A lysine on a loop of the target, Cyclase, lies among leucines and glutamates of an 86-residue minibinder, offering them both a hydrocarbon stem and a positively charged tip.

Target sequence: MVYVLIRHVVEDFSKWKPGFDEHGSTRKKSGSKGGMLFRTSDDPNSLAILFEWDTIENARKFTESAELKQKMEEVGVISKPEIIFLDKIEDVIV

Starting binder sequence: SNDDYEMELLIIVASSAMKRIKSYEKKGKEADAERLKKRFKKVMKKESKEAREKLIAELKKLAEENKDNPELADVYREAAELLESI

Structure prediction before any mutation:
């Protein structure tokens, strides 16, 4: 089980979100276990996504895929995504 | 990650931004087009000068390679011009 943190800026969240949701079945088939979607407090179009993925191999395959690149263009990603593969150390309780 | 992967991402986002800018211009939404140009240039200033220069060269190459598809060729050429204005 690994985590993937993605940061990018989109042109318009309300145009991006439906395409992101529509892509969900592809993420699931690719090994995604879901995650959390965030936006920065001062820019509603600057996004962070923390995904949980089944394996690092599947996460890399998905994030490097031509299909994802085409989807990012389709949904209006306008910054180079920052993609960070993470192992969880612990849950921080306060 | 390697330079080729990073360049592919930069090409995709430049194409994404330029298509949307051109869509605003086509709809007569010039204020929205100028706002998106400014935002995209701000985003691209975070890349190194070397990365931007290489991206400009790649976009010009893509415009020539796609001359049989004028709409796409224009996207690439105009994206390169926008980046040159930084």
């Amino acid at each position: 089980m690994v985590y993937v943190l993605i940061r990018h800026v989109v042109e318009d969240f309300s145009k991006w979100k439906p395409g992101f949701d529509e892509h969900g079945s592809t993420r699931k088939k690719s090994g995604s276990k879901g995650g959390m979607l965030f936006r920065t407090s001062d820019d509603p179009n600057s996004l962070a996504i923390l995904f949980e993925w089944d394996t690092i191999e599947n996460a890399r395959k998905f994030t490097e895929s031509a299909e994802l690149k085409q989807k990012m263009e389709e949904v209006g990603v306008i910054s180079k995504p920052e993609i960070i593969f993470l192992d969880k150390i612990e849950d921080v309780i306060v | 990650s390697n330079d080729d992967y990073e360049m592919e991402l930069l090409i995709i986002v430049a194409s994404s931004a330029m298509k949307r800018i051109k869509s605003y211009e086509k709809k007569g939404k010039e204020a929205d087009a100028e706002r998106l140009k400014k935002r995209f240039k701000k985003v691209m200033k975070k890349e190194s000068k070397e990365a931007r220069e290489k991206l400009i060269a790649e976009l010009k190459k893509l415009a020539e390679e796609n001359k049989d598809n004028p709409e796409l060729a224009d996207v690439y050429r105009e994206a390169a011009e926008l980046l040159e204005s930084i």

That lysine is Lys80. The binder's first helix runs past it and along the target's Lys69, Glu73 and Ile78, while the second helix meets the target around Val9 and Glu11. All structures and outcomes here are computed, not measured. Each design makes one or more replacements in the running best, which is initially the starting binder.

The first design makes the replacement Y24E, which I'd call a heavy loser for predicted binding. Tyr24, on the binder's first helix, rests against the target's Glu11 and hydrogen-bonds to both Glu11 and Lys15. With glutamate there, the binder cannot be placed reliably on the target. Removing the ring and bringing a negative charge toward Glu11 are both likely costs.

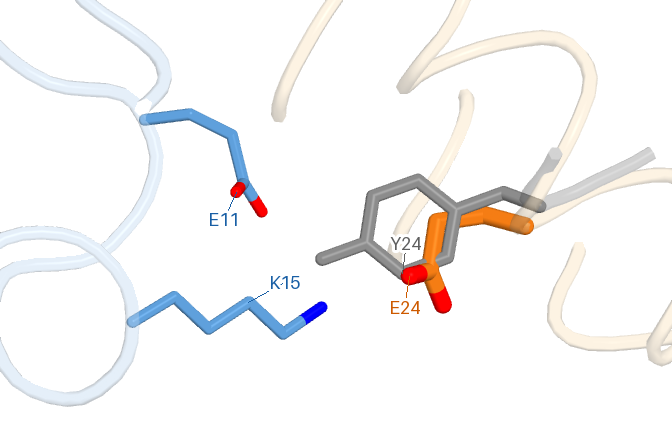
Y24E beside the target's Glu11 and Lys15, with the old side chain in gray, the new one in orange and target residues in blue. Throughout, dashed lines are the polar contacts of just the one model drawn; the text goes by what most predictions agree on, which may be fewer bonds.

As a result of E8Y, predicted affinity decreases. Glu8 of the first helix forms a salt bridge with the target's Lys69, whereas tyrosine only lies against that lysine. The binder's Tyr5 also lets go of the target's Thr63 and Glu64. New contacts along the second helix apparently do not repay these losses.

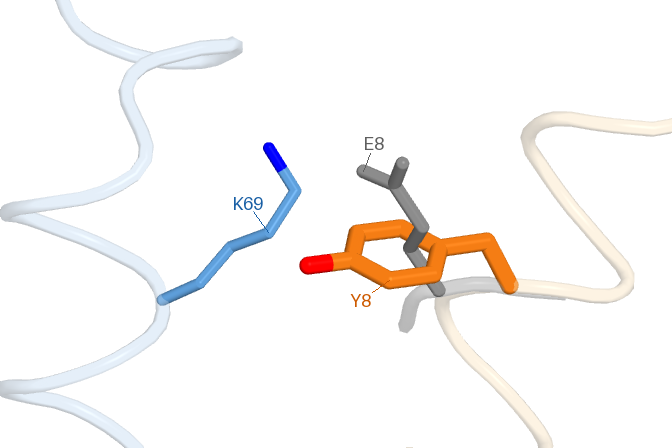
E8Y next to the target's Lys69.

The modelled interface after A17I+R39M is plausibly far less stable. Ile17, on the first helix, touches the target's Ile78 as alanine did. On the second helix, Met39 lies against the target's Glu11 and Ile78 but cannot donate the hydrogen bonds that Arg39 gives to the backbone of Val10 and Glu11. The binder's Ser15 and Ser16 lose hydrogen bonds too, although its Arg35 gains a salt bridge to Glu11. The lost bonds may explain the result, but neither replacement is tested alone.

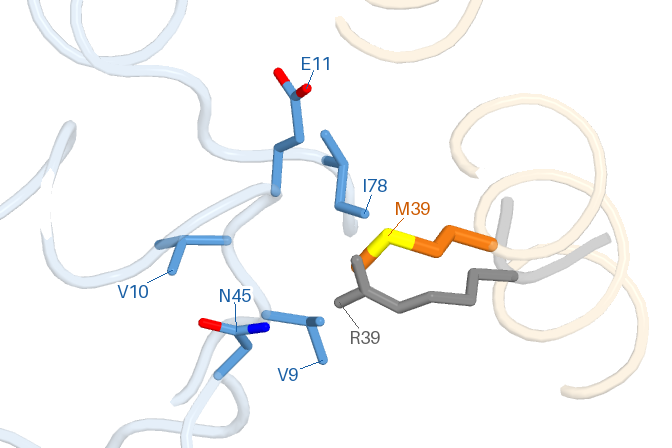
R39M among the target's Val9, Val10, Glu11, Asn45 and Ile78.

In silico, the S16G variant's affinity improves over the running best. Ser16, midway along the first helix, contacts the target's Glu73 and hydrogen-bonds to the backbone of Val77. Glycine merely grazes Glu73, and the binder's neighboring Ser15 and Ala17 lose contacts as well, so the contacts do not explain the gain. One possibility is that the helix passes so close to the target here that it sits more comfortably without a side chain. S16G is carried forward.

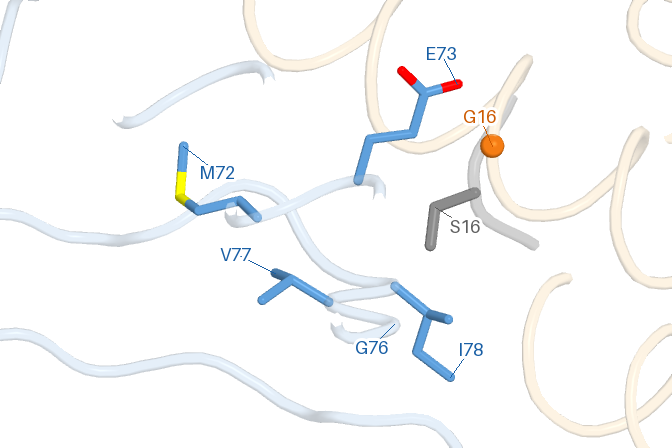
S16G facing the target's Met72, Glu73, Gly76, Val77 and Ile78.

Under Y24Q, the binder's predicted affinity moves sharply downward. Glutamine keeps a hydrogen bond to the target's Glu11, but gives up tyrosine's packing against that residue and its bond to Lys15. A polar tip alone therefore seems insufficient. The rigid ring probably supplies contact surface and holds its hydroxyl in place.

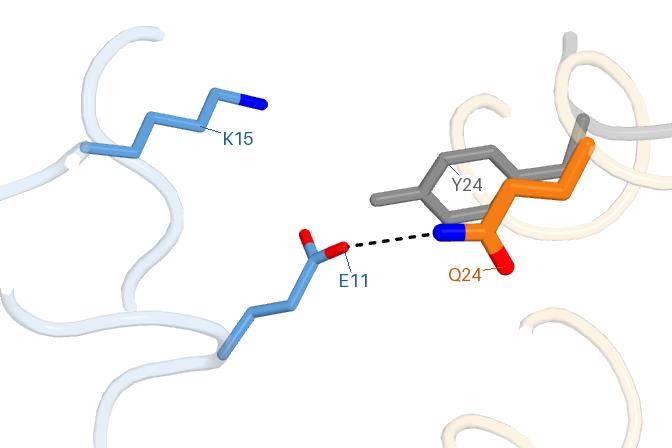
Y24Q with the target's Glu11 and Lys15.

Were the binder to take on L36H, the expected result would be a large loss of binding. Leu36, on the second helix, lies against the target's Glu11 and Ile78 in the running best. Histidine retains only Glu11, and the binder's Arg39 loses its hydrogen bond to the backbone of the target's Val10. A flat, polar ring is presumably a poorer partner than leucine for the branched hydrocarbon of Ile78.

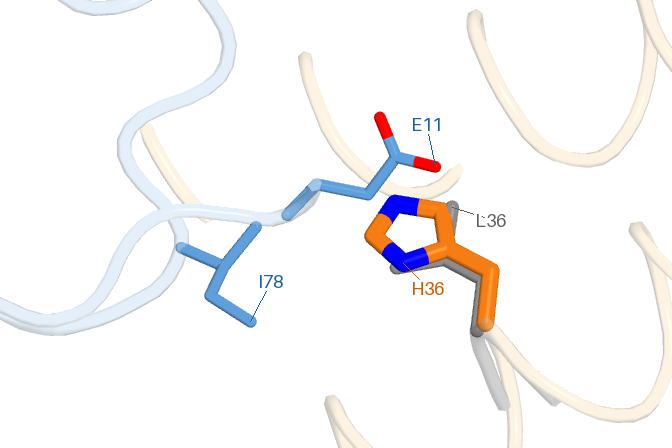
L36H near the target's Glu11 and Ile78.

I'd call V13Y+L36A a loser by a wide margin for predicted binding. Val13 of the first helix fits against the target's Val77, Ile78 and Ser79, while the binder's Leu36 reaches Ile78 from the second helix. This design yields no trustworthy arrangement of the complex, so its contacts are unknown. Tyrosine may crowd the loop and alanine may leave a gap, but their effects cannot be separated.

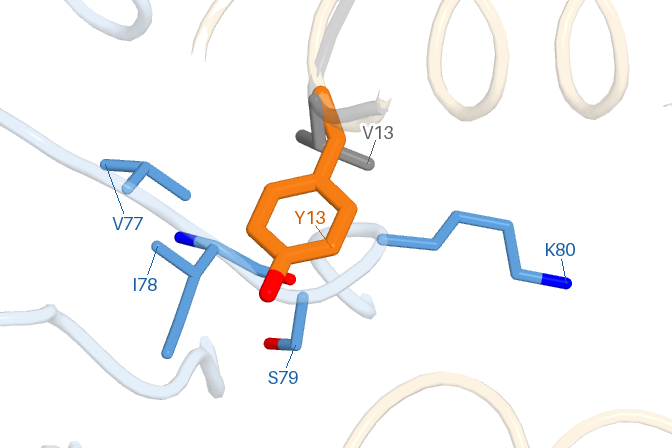
V13Y, with the variant laid onto the earlier design's pose, beside the target's Val77, Ile78, Ser79 and Lys80.

As a result of V13P+A17T, computed affinity increases. Pro13 stays against the target's Ile78 and Ser79 but leaves Val77. Thr17 brushes Val77 and Ile78, where alanine had no lasting contact. Meanwhile the target's Lys80 loses its packing with the binder's Glu6 and its salt bridge with Glu47. These contacts offer little explanation, and proline usually strains a helix. Its compact ring may suit this close approach, though the credit belongs to the pair. Both replacements join S16G in the running best.

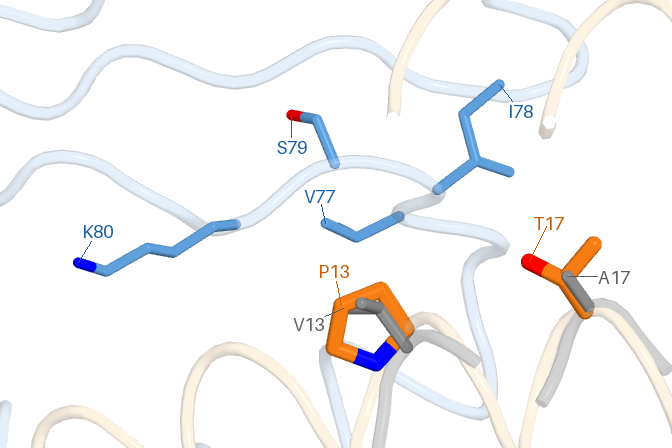
V13P+A17T along the target's Val77, Ile78, Ser79 and Lys80.

After R39N+E47D, the predicted interface is plausibly less stable. Asn39 only skims the target's Ile78, giving up arginine's hydrogen bonds to the backbone of Val10 and Glu11. In a binder loop, Glu47 lies against the target's Lys80, but Asp47 finds no consistent partner. Both new side chains are shorter, which suggests that keeping polarity or charge is of little use without sufficient reach.

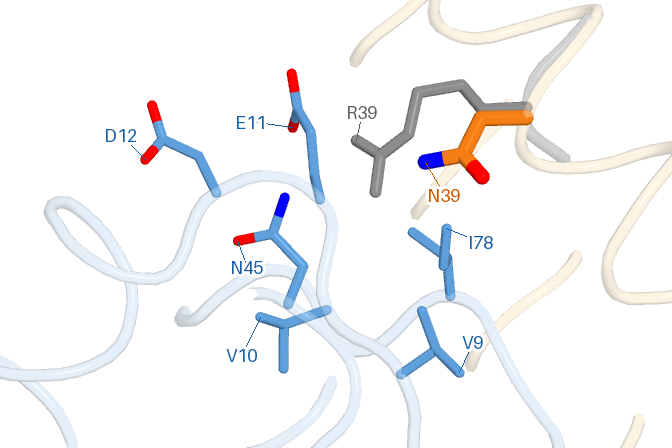
R39N with the target's Val9, Val10, Glu11, Asp12, Asn45 and Ile78.

In silico, the L9Y variant's affinity declines steeply relative to the running best. Leu9, on the first helix, nestles against the target's Lys80 and Pro81. Tyrosine keeps Pro81, reaches Lys69 and Ile83, and hydrogen-bonds to the backbone of Thr63, but it leaves Lys80. Wider contact need not mean better fit, and the larger ring may sit awkwardly in a space that suits leucine.

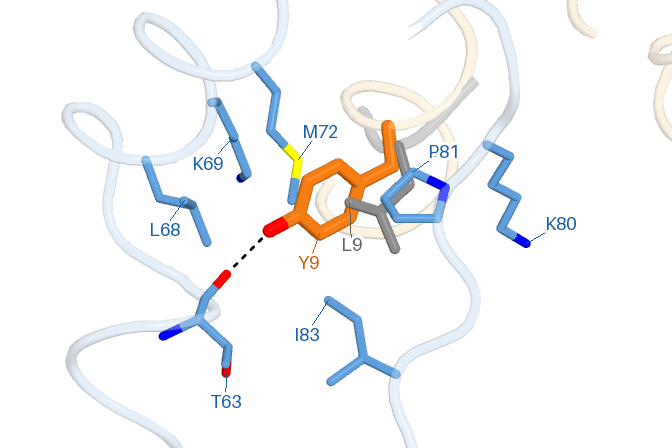
L9Y among target residues including Thr63, Lys69, Lys80, Pro81 and Ile83.

Under L9W+P13N, modelled affinity moves far downward. Trp9 still touches the target's Lys80 and Pro81, while Asn13 keeps Ile78 and loses Ser79. Nearby, the binder's Tyr5 parts from the target's Thr63 and Glu64, and the binder's Leu10 parts from Lys80. A bulky ring displacing the start of the helix would fit this pattern, although a polar asparagine beside Ile78 could also contribute.

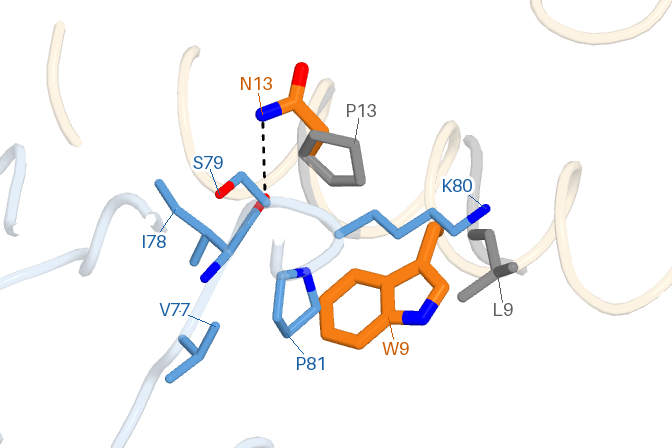
L9W+P13N, with the old binder laid onto the new pose, beside the target's Val77 through Pro81.

Were the binder to take on L10V, the result would be a loss of predicted binding. Either side chain contacts the target's Lys80 from the first helix, but with valine the binder's Glu47 no longer does. Valine is shorter and less favorable in a helix, so it may support the cluster around the lysine less well.

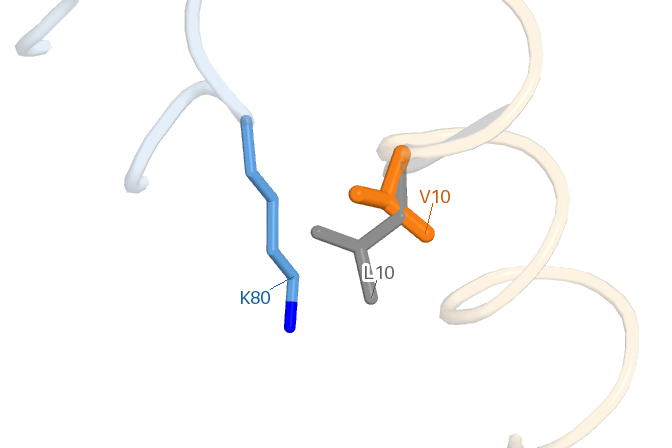
L10V beside the target's Lys80.

I'd call R20W+Y24N a severe loser for modelled binding. Arg20, on the first helix, forms a salt bridge with the target's Glu11, hydrogen-bonds to the backbone of Glu73 and touches Gly76. Tryptophan lies against Lys15 and Gly76 without those polar links, and Asn24 makes no stable contact. The binder's Ile12 and Thr17 gain packing while its Val43 loses some. Releasing Glu11 at both replaced positions is a likely cause.

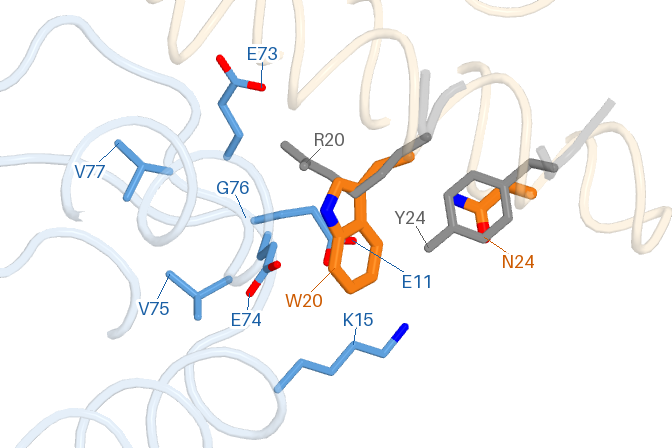
R20W+Y24N with the target's Glu11, Lys15 and Glu73 through Val77.

As a result of P13V+E47S, expected affinity decreases greatly. The restored Val13 touches the target's Ile78 and Ser79 just as proline does, while Ser47 falls short of Lys80. The binder's Glu6 regains packing on that lysine, but its Arg20 loses the hydrogen bond to the backbone of the target's Glu73. The cost could come from a shift of the helix, from the missing glutamate, or from both.

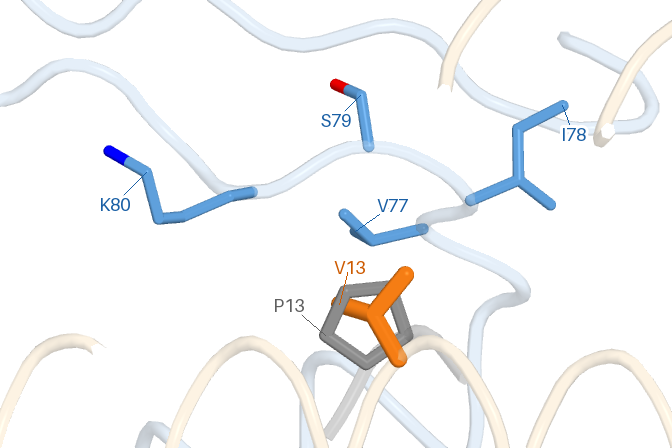
P13V against the target's Val77, Ile78, Ser79 and Lys80.

The computed interface after L10E+V43F is plausibly much less stable. Glu10 keeps contact with the target's Lys80 and adds a salt bridge, but the binder's Glu47 leaves that lysine. On the second helix, Val43 fits against the target's Val9, Ile78 and Ser79, and phenylalanine loses Ser79. The glutamates may repel each other, or the ring may be too large. In either case, the new salt bridge does not rescue the design.

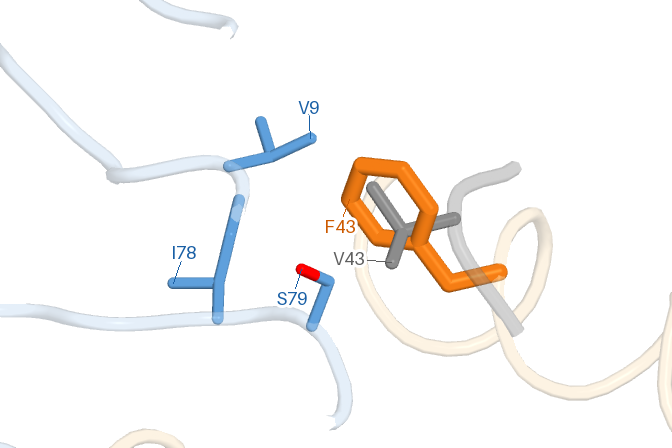
V43F near the target's Val9, Ile78 and Ser79.

In silico, the E47R variant's affinity falls far below that of the running best. Glutamate in this binder loop rests against the target's Lys80, whereas arginine brings a positive charge close to the lysine's own. Repulsion is the simplest inference, and it suggests that charge matters here even without a steady salt bridge.

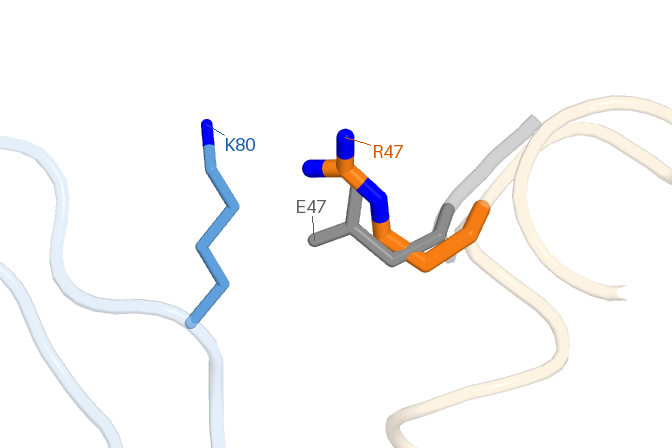
E47R next to the target's Lys80.

Under G16L, predicted affinity drops steeply. The binder's Gly16 makes only glancing contact with the target's Glu73, and with leucine no dependable model of the complex emerges. Since glycine also outperforms serine, the likely reading is that this face of the helix has very little room.

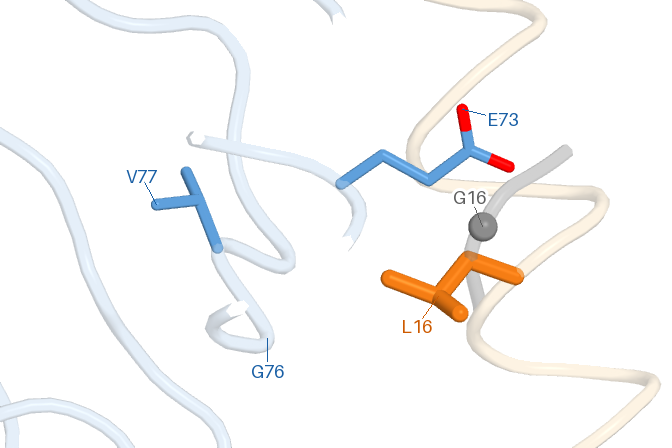
G16L with the target's Glu73, Gly76 and Val77.

The best design overall carries V13P+S16G+A17T. It is predicted to bind far better than the starting binder, and its interface is modelled with confidence.

Final binder sequence: SNDDYEMELLIIPASGTMKRIKSYEKKGKEADAERLKKRFKKVMKKESKEAREKLIAELKKLAEENKDNPELADVYREAAELLESI

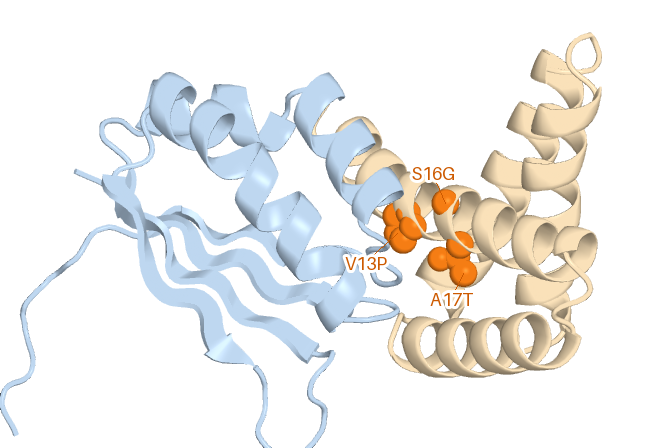
The whole final complex, with the target in pale blue, the binder in pale orange and the side chains that differ from the start as orange spheres.

The predictions favor a binder with compact residues where its first helix passes the target's Glu73 and the loop around Ile78: glycine at position 16, and proline at 13 together with threonine at 17. Around them, they favor medium-sized aliphatic side chains, with the binder's Leu9 and Leu10 against the target's Lys80, and its Leu36 and Val43 toward the target's Glu11, Val9 and Ile78. The binder's Phe40 also meets Ile78 in the final model, though it is never varied.

The favored polar residues combine the appropriate charge or hydrogen-bonding group with enough reach. The binder's Glu8 and Glu47 face the target's Lys69 and Lys80, respectively, while its Arg20, Tyr24 and Arg39 hold the side chain and backbone of the target's Glu11. The evidence for the two arginines comes only from paired replacements. The predictions argue against bulk at binder position 16, large aromatic rings at 9, valine at 10, histidine at 36, removal of the ring at 24 or the acid at 8, and a positive charge at 47.